The target is a secreted protein from Gammaproteobacteria, or possibly one domain of it.

Target sequence: MTAGGIPFTGNGARLSPGRALLCGLALLLCGGEALARQLPSDMLVGFVASAQYPVITLKKPKQSLLRSVLTLGLGKKTVSYSVAPSVRIRTAQNLFIVYGRMPQLKGSFVGLKSDNNGQVKQIWELTEKEALDYVRRPDARFPQ

Starting nanobody binder, numbered sequentially along the chain: EVQLVESGGGLVQAGGSLRLSCVASGIIDKDSALAWYRQPPGNERDWVATIFPKKTIYADSVKGRFTVSRDNAKNTLYLQMNSLEPEDTATYYCWDAENEIWGQGTLVTVSS

Modelled complex:
Amino acid sequence: MTAGGIPFTGNGARLSPGRALLCGLALLLCGGEALARQLPSDMLVGFVASAQYPVITLKKPKQSLLRSVLTLGLGKKTVSYSVAPSVRIRTAQNLFIVYGRMPQLKGSFVGLKSDNNGQVKQIWELTEKEALDYVRRPDARFPQ
Amino acid sequence: EVQLVESGGGLVQAGGSLRLSCVASGIIDKDSALAWYRQPPGNERDWVATIFPKKTIYADSVKGRFTVSRDNAKNTLYLQMNSLEPEDTATYYCWDAENEIWGQGTLVTVSS
Repeated sequence: MTAGGIPFTGNGARLSPGRALLCGLALLLCGGEALARQLPSDMLVGFVASAQYPVITLKKPKQSLLRSVLTLGLGKKTVSYSVAPSVRIRTAQNLFIVYGRMPQLKGSFVGLKSDNNGQVKQIWELTEKEALDYVRRPDARFPQ
Repeated sequence: EVQLVESGGGLVQAGGSLRLSCVASGIIDKDSALAWYRQPPGNERDWVATIFPKKTIYADSVKGRFTVSRDNAKNTLYLQMNSLEPEDTATYYCWDAENEIWGQGTLVTVSS
């Protein structure tokens, strides 16, 4: 069983100094959409305690550890948010799902965007890497 | 451990009213949502109404006829159902979003 991927070889990166640098840079530039999709700014990021349309409930993180993804799921208290019927939900695989499938989000990290009425209009299920990166952004918001 | 117990269901004629109660046996976080759902005979469970700390939302089919309220001192969620129609016949469930807990349900039958 051979994964078609190239193993990480530090020495391999040195076999063609210019090509290794360009491959690394090209991977970031060309594979940015494959490795990291563009996420909206100013998302409310949290761990999903429960999700049943029209409610999504996130855990409140402990305040001393707000910038750590591990603390997003450690709180005992929650905050519930109302979800618009027009909500767009993207999975970690970047697929859309209908709001009837919201219960599958339980136990995932998500980012939320709300409309002007305070209803959630976008739900982004985050990969672990995306959640780790996003929680350190200055524009990240957290359940209060 | 939180448990939810619904009561107040029964048989009522169309146009009538009922009030359902959902009593929690433990502490329910005031920042969490509580909701009513219903399951008509032979159908999927449908959302009815949700109460949040500062707002309440209703399914279009019940708006203006049903009112949800909450008594935190009694740990009780209420559903006042007015102008009942045969289509309101269902088992009604209370749901706690924080703990993801359902009650056992209470049957409401609206006769034409």

Every structure and binding change here comes from a computational model that judges predicted interfaces, and none is measured.

Problem: The binder's Asp29, in CDR1, grazes target Lys77 and Thr78, while its Ile57, in CDR2, rests on target Pro54. Is the Asp29→His + Ile57→Phe variant predicted to bind more strongly or weakly than the starting design, our template?

Solution: Far more weakly, so the template stands. No reliable binding pose emerges. The phenyl ring may fit poorly beside the proline, but either mutation could be responsible.

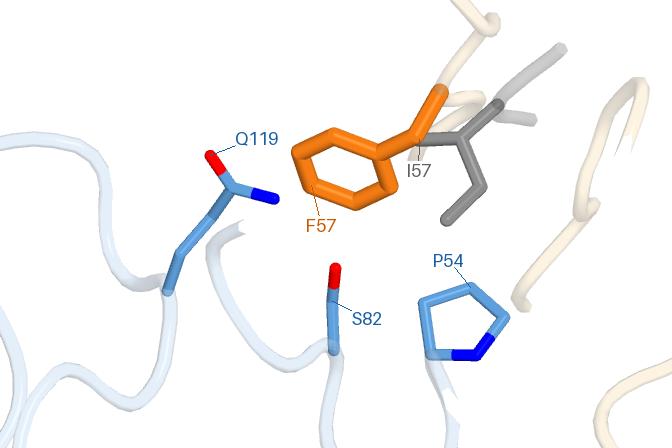
Ile57→Phe is shown near target Pro54, Ser82 and Gln119, with the old side chain gray, the new one orange and target residues blue. Throughout, dashed lines are the polar contacts of just the one model drawn; the text follows the consensus of the predictions, so the two can differ.

Problem: The binder's Trp95, in CDR3, lies against target Gln52 and Val55. Where does Trp95→Gln belong: stronger binder, weaker binder or no change?

Solution: A much weaker binder, by prediction, with no dependable placement on the target. A flexible, polar glutamine probably cannot replace the broad packing surface of the indole ring.

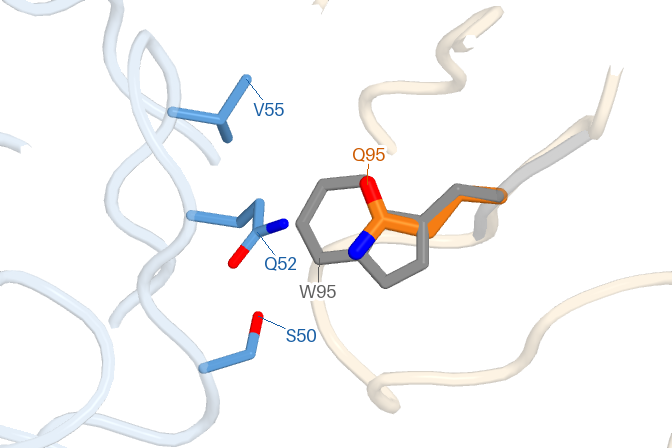
Trp95→Gln is laid onto the template's pose beside target Ser50, Gln52 and Val55.

Problem: Trp95→Thr replaces that same ring, beside target Gln52 and Val55, with a short, branched side chain. Would it be worth keeping?

Solution: No, predicted binding declines sharply, and the pose is again uncertain. Two different smaller residues fare alike, suggesting that the site needs tryptophan's bulk. Trp95 stays.

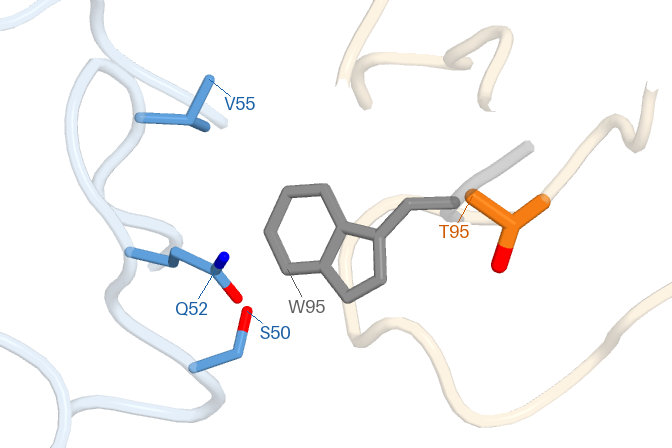
Trp95→Thr appears with target Ser50, Gln52 and Val55.

Problem: The binder's Ile57 touches target Pro54. Its Glu100, in CDR3, lies against target Ser50 and Lys106, forming a salt bridge with the lysine. How does Ile57→Tyr + Glu100→Gln change binding?

Solution: It severely erodes predicted binding and leaves no convincing pose. Neutral glutamine cannot form the salt bridge, and tyrosine brings another ring to position 57. Either could explain the loss.

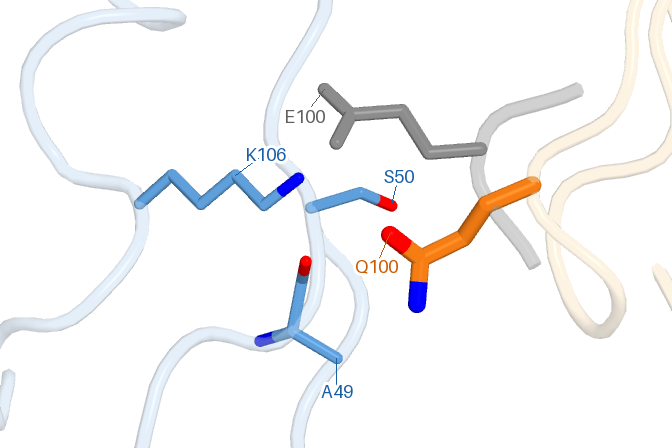
Glu100→Gln is drawn beside target Ala49, Ser50 and Lys106.

Problem: The binder's Ala97, in CDR3, hydrogen-bonds through its backbone to target Ser50. Is the Ala97→Ser variant a weaker or stronger partner?

Solution: Stronger, the model predicts, and it becomes the template. Ser97 keeps the backbone bond and adds hydrogen bonds to target Thr57 and Ser80. Its hydroxyl likely finds these polar partners while demanding little extra room.

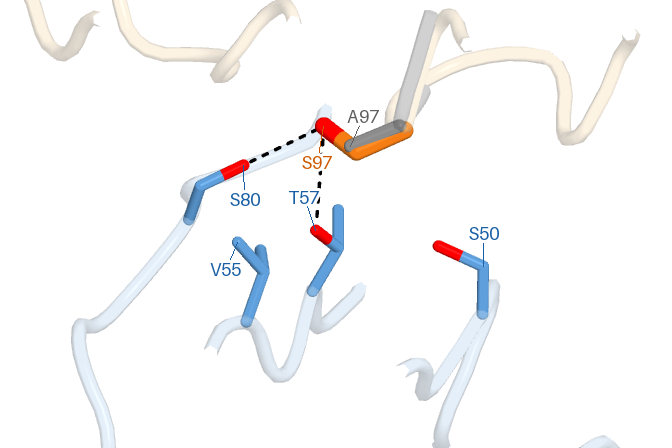
Ala97→Ser sits among target Ser50, Val55, Thr57 and Ser80.

Problem: The binder's Ser97 now bonds to target Ser50, Thr57 and Ser80, and its neighbor Glu98 leans on target Thr78. Does Ser97→Asn + Glu98→Leu give a stronger or weaker binder than the template?

Solution: A far weaker one in the model, which cannot place it confidently. Asparagine may be too large for the serine's niche, though its effect cannot be separated from that of the leucine.

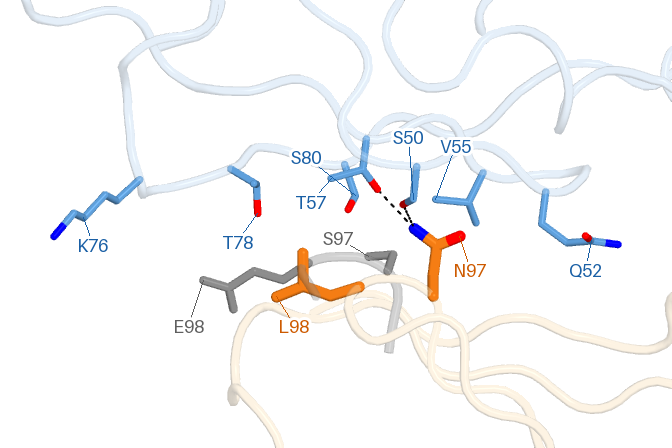
Ser97→Asn + Glu98→Leu is shown with target residues including Ser50, Thr57, Thr78 and Ser80.

Problem: In the binder's CDR2, Thr56 has no lasting target contact and Ile57 rests on target Pro54. Which bin takes Thr56→Leu + Ile57→Met: stronger, weaker or unchanged?

Solution: Stronger, as computed, and both mutations join the template. Leu56 likewise makes no steady contact, while Met57 settles against target Ser82. Methionine's flexible, unbranched chain may suit this surface, but Leu56 could help indirectly, so neither earns the credit alone.

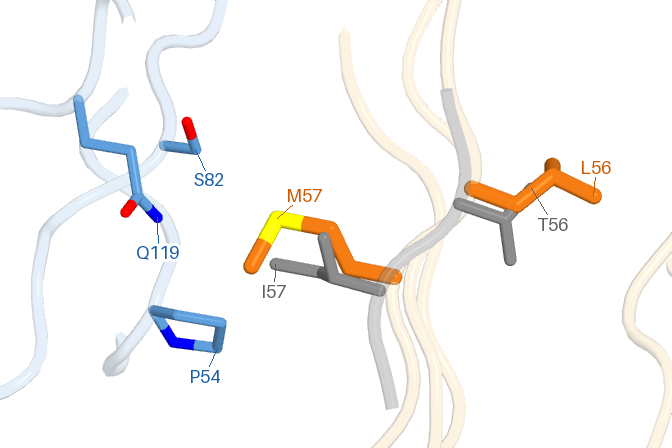
Thr56→Leu + Ile57→Met appears with target Pro54, Ser82 and Gln119.

Problem: The binder's Glu100 touches target Ser50 and pairs with the positive charge of target Lys106. Would Glu100→Tyr be worth adopting?

Solution: No, modelled binding falls steeply, and no trustworthy pose remains. With position 100 changed alone, the lost negative charge is a likely cause, although the ring's bulk may contribute.

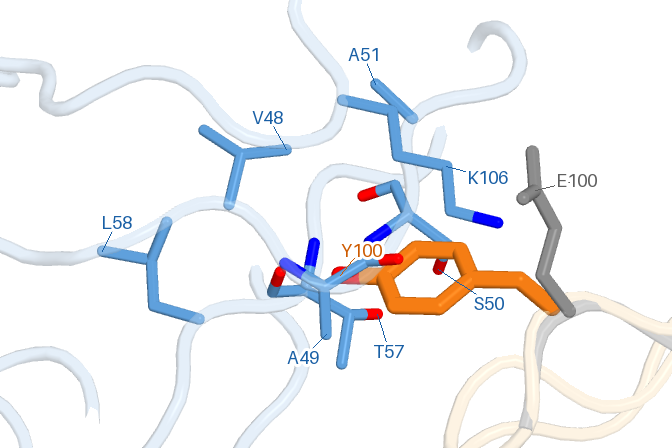
Glu100→Tyr is laid onto the template's pose near target residues including Ala49, Ser50 and Lys106.

Problem: The binder's Asp31, in CDR1, contacts target Lys60 and Val79, with a salt bridge to the lysine and a backbone-to-backbone hydrogen bond to target Ser80. Briefly, what does Asp31→Ile do to binding?

Solution: It greatly reduces predicted binding. Ile31 merely brushes target Thr78, and other binder contacts disappear: Ala33's backbone bond to target Ser80, Trp95's packing against target Ser50 and Ser97's bond to target Thr57. A branched, nonpolar residue here seems to disturb how both CDR1 and CDR3 sit.

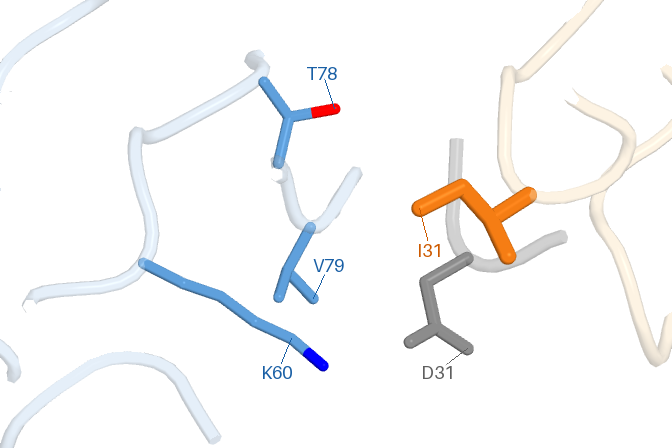
Asp31→Ile is drawn with target Lys60, Thr78 and Val79.

Problem: The binder's Met57 lies against target Ser82. Is the Met57→His variant a weaker or stronger partner?

Solution: Much weaker, it appears from the prediction, with no reliable pose. Every variant with a ring at position 57 has fared badly, and this one isolates the change. The site probably accommodates flat, rigid side chains poorly.

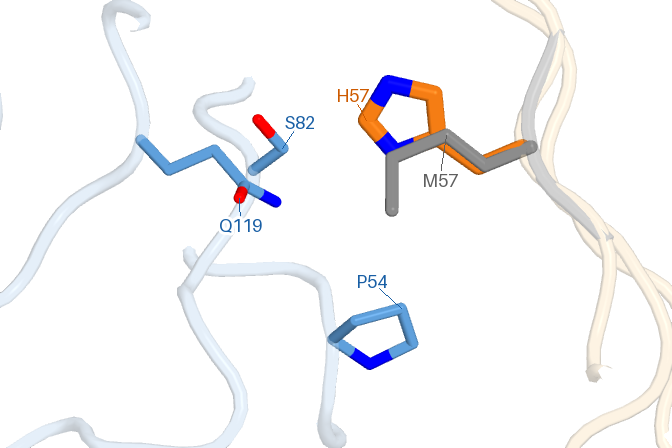
Met57→His is laid onto the template's pose beside target Pro54, Ser82 and Gln119.

Problem: Glu100→Asp shortens the binder side chain that touches target Ser50 and forms a salt bridge with target Lys106. Is this variant stronger or weaker than the template?

Solution: Predicted binding is stronger, and Asp100 is carried forward. It makes the same contacts, so they do not explain the gain. Perhaps a shorter chain gives up less freedom in holding the salt bridge.

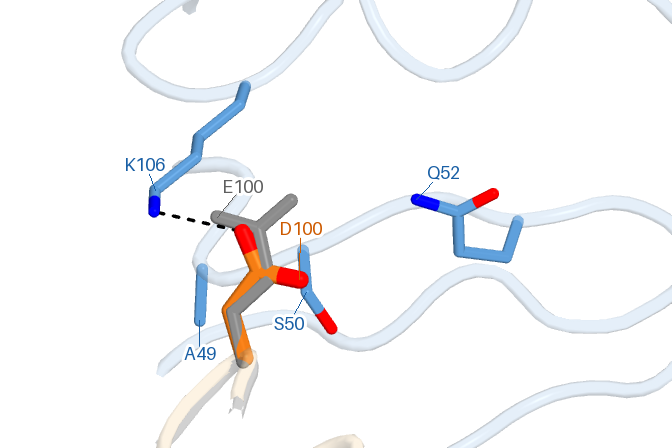
Glu100→Asp appears beside target Ala49, Ser50, Gln52 and Lys106.

Problem: The binder's Ser97 nestles against target Thr57 and hydrogen-bonds to it, as well as to target Ser50 and Ser80. Does Ser97→Asp count as stronger, weaker or no change?

Solution: Far weaker, by prediction, and its placement is uncertain. Like asparagine, aspartate may overfill a small space, and burying its charge could add a further cost.

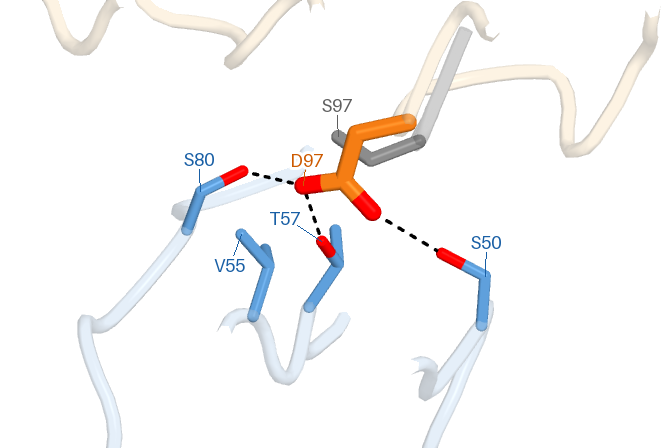
Ser97→Asp sits among target Ser50, Val55, Thr57 and Ser80.

Problem: The binder's Asp100 rests against target Ser50 and holds the salt bridge to target Lys106. Is Asp100→Thr, similar in size but neutral, worth keeping?

Solution: No, computed binding drops sharply. Thr100 still touches target Ser50 but lets go of the lysine. Elsewhere, the binder's Asp31 loses target Lys60 and Ser80. Since a compact side chain is not enough, charge is probably what position 100 needs.

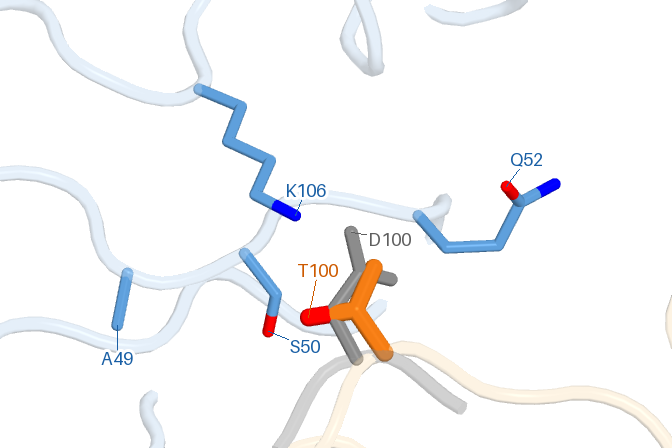
Asp100→Thr is shown with target Ala49, Ser50, Gln52 and Lys106.

Problem: The binder's Phe52, in CDR2, spreads across target Val55, Ser80, Tyr81 and Ser82, and its Met57 also touches target Ser82. How does Phe52→Arg + Met57→Gln affect binding?

Solution: It erodes predicted binding. Both new residues hydrogen-bond to target Ser82, and Arg52 also bonds to the backbone of target Ser80. The binder's Asp29 gains a salt bridge to target Lys77, while its Asp31 loses target Lys60 and Ser80. The new polar bonds apparently do not repay the lost contacts and the cost of shedding water.

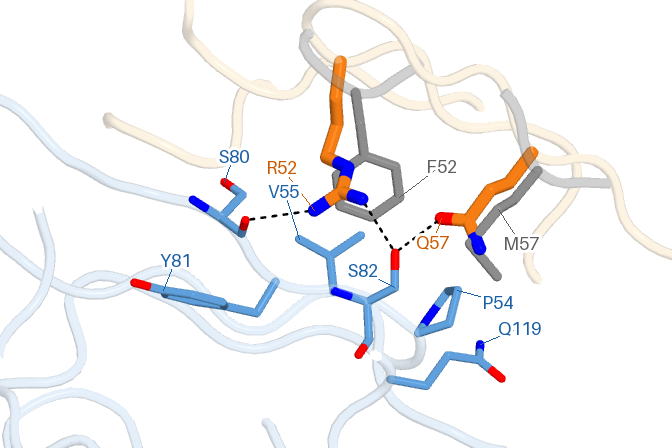
Phe52→Arg + Met57→Gln is drawn with target residues including Val55, Ser80, Tyr81 and Ser82.

Problem: Take the binder's Phe52 and Met57 again, which together cover target Val55 and Ser80 through Ser82. Does Phe52→Met + Met57→Leu make a weaker or stronger partner?

Solution: Apparently neither, according to the model, so the template stays. Met52 keeps contact with target Ser80 and Tyr81, while Leu57 only skims target Pro54 and Ser82. Nonpolar character may matter more here than the exact contacts.

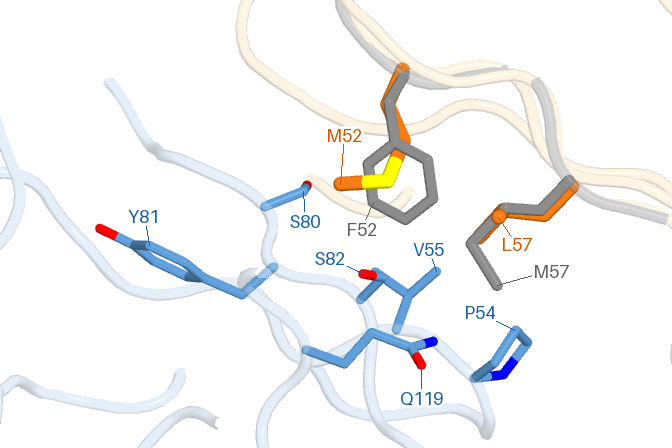
Phe52→Met + Met57→Leu appears with target residues including Pro54, Ser80, Tyr81 and Ser82.

Problem: The binder's Ser32, in CDR1, hydrogen-bonds to target Thr78. Is the Ser32→Asp variant a stronger or weaker binder?

Solution: Neither: it is predicted to be about on par, and Ser32 stays. Asp32 keeps the hydrogen bond, yet the binder's Asp31 loses target Lys60 and Ser80. The contacts do not explain the even result, which cautions against blaming the Asp31→Ile outcome on its salt bridge alone.

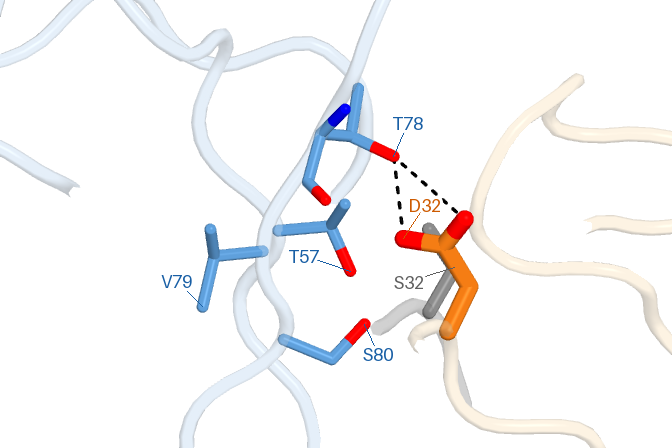
Ser32→Asp is shown beside target Thr57, Thr78, Val79 and Ser80.

Problem: Phe52→Val shrinks the binder side chain that covers target Val55, Ser80, Tyr81 and Ser82. Would it be worth keeping?

Solution: Not especially, since predicted binding barely changes, and Phe52 remains. Val52 only grazes target Val55 and Ser80, while the binder's Asp29 gains a salt bridge to target Lys77. Either that bridge compensates, or the ring may contribute less than its footprint suggests.

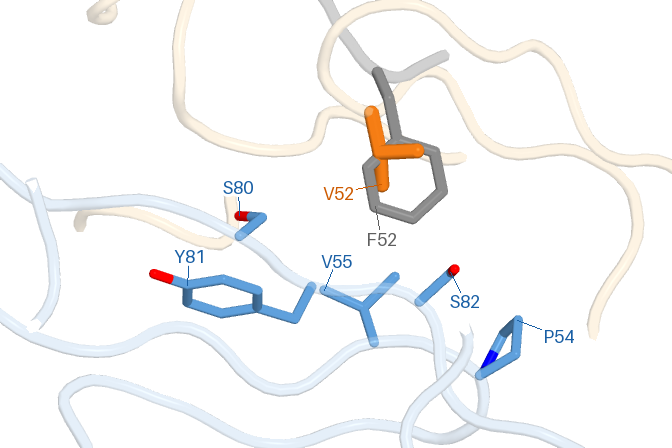
Phe52→Val is drawn with target Pro54, Val55, Ser80, Tyr81 and Ser82.

Problem: The binder's Lys55, in CDR2, hydrogen-bonds to target Ser82. Where does Lys55→Arg fall: stronger, weaker or no change?

Solution: Essentially no change is predicted, so Lys55 stays. Arg55 bonds instead to the backbone of target Asn117. The charge is preserved, and trading one hydrogen bond for another is probably an even exchange.

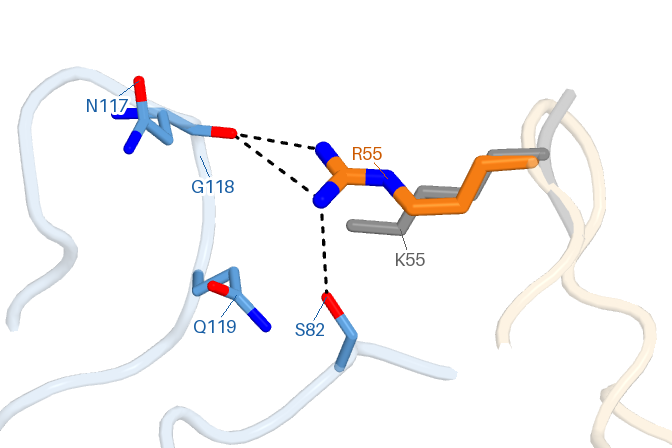
Lys55→Arg is shown near target Ser82, Asn117, Gly118 and Gln119, with the template laid onto the variant's pose.

The best design overall carries Thr56→Leu + Ile57→Met + Ala97→Ser + Glu100→Asp. It is predicted to bind far better than the starting nanobody, and its interface is modelled with confidence.

Final sequence: EVQLVESGGGLVQAGGSLRLSCVASGIIDKDSALAWYRQPPGNERDWVATIFPKKLMYADSVKGRFTVSRDNAKNTLYLQMNSLEPEDTATYYCWDSENDIWGQGTLVTVSS

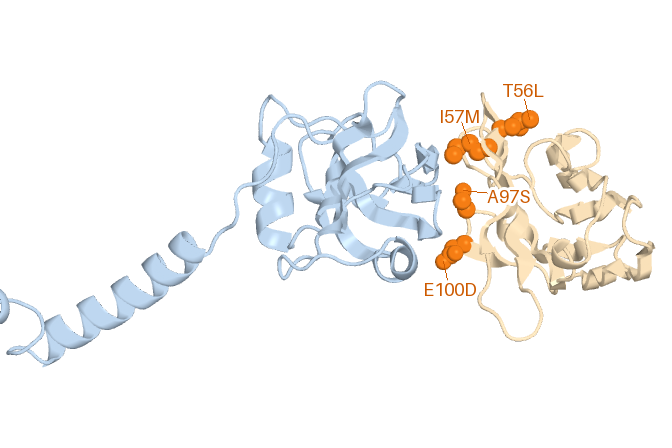
The whole final complex shows the target in pale blue and the binder in pale orange, with side chains that differ from the start as orange spheres.

What, then, does this target want from a binder? In CDR3, the predictions favor a large aromatic, Trp95, against target Ser50, Gln52 and Val55; a small hydroxyl, Ser97, reaching target Thr57 and Ser80; and an acid at position 100, preferably aspartate, facing target Lys106. In CDR1, they favor keeping Asp31 opposite target Lys60.

In CDR2, they favor flexible, nonpolar Met57 together with Leu56, while tolerating smaller nonpolar residues at 52 and either lysine or arginine at 55. The binder's framework also takes part, with Tyr37 and Trp102 at target Gln52 and Trp47 on target Pro54, though no variant tests these positions.

The predictions argue against shrinking binder residue 95, neutralizing 100, enlarging 97 beyond serine, or putting a ring at 57 or isoleucine at 31. They also discourage making 52 and 57 polar together, even when that adds hydrogen bonds.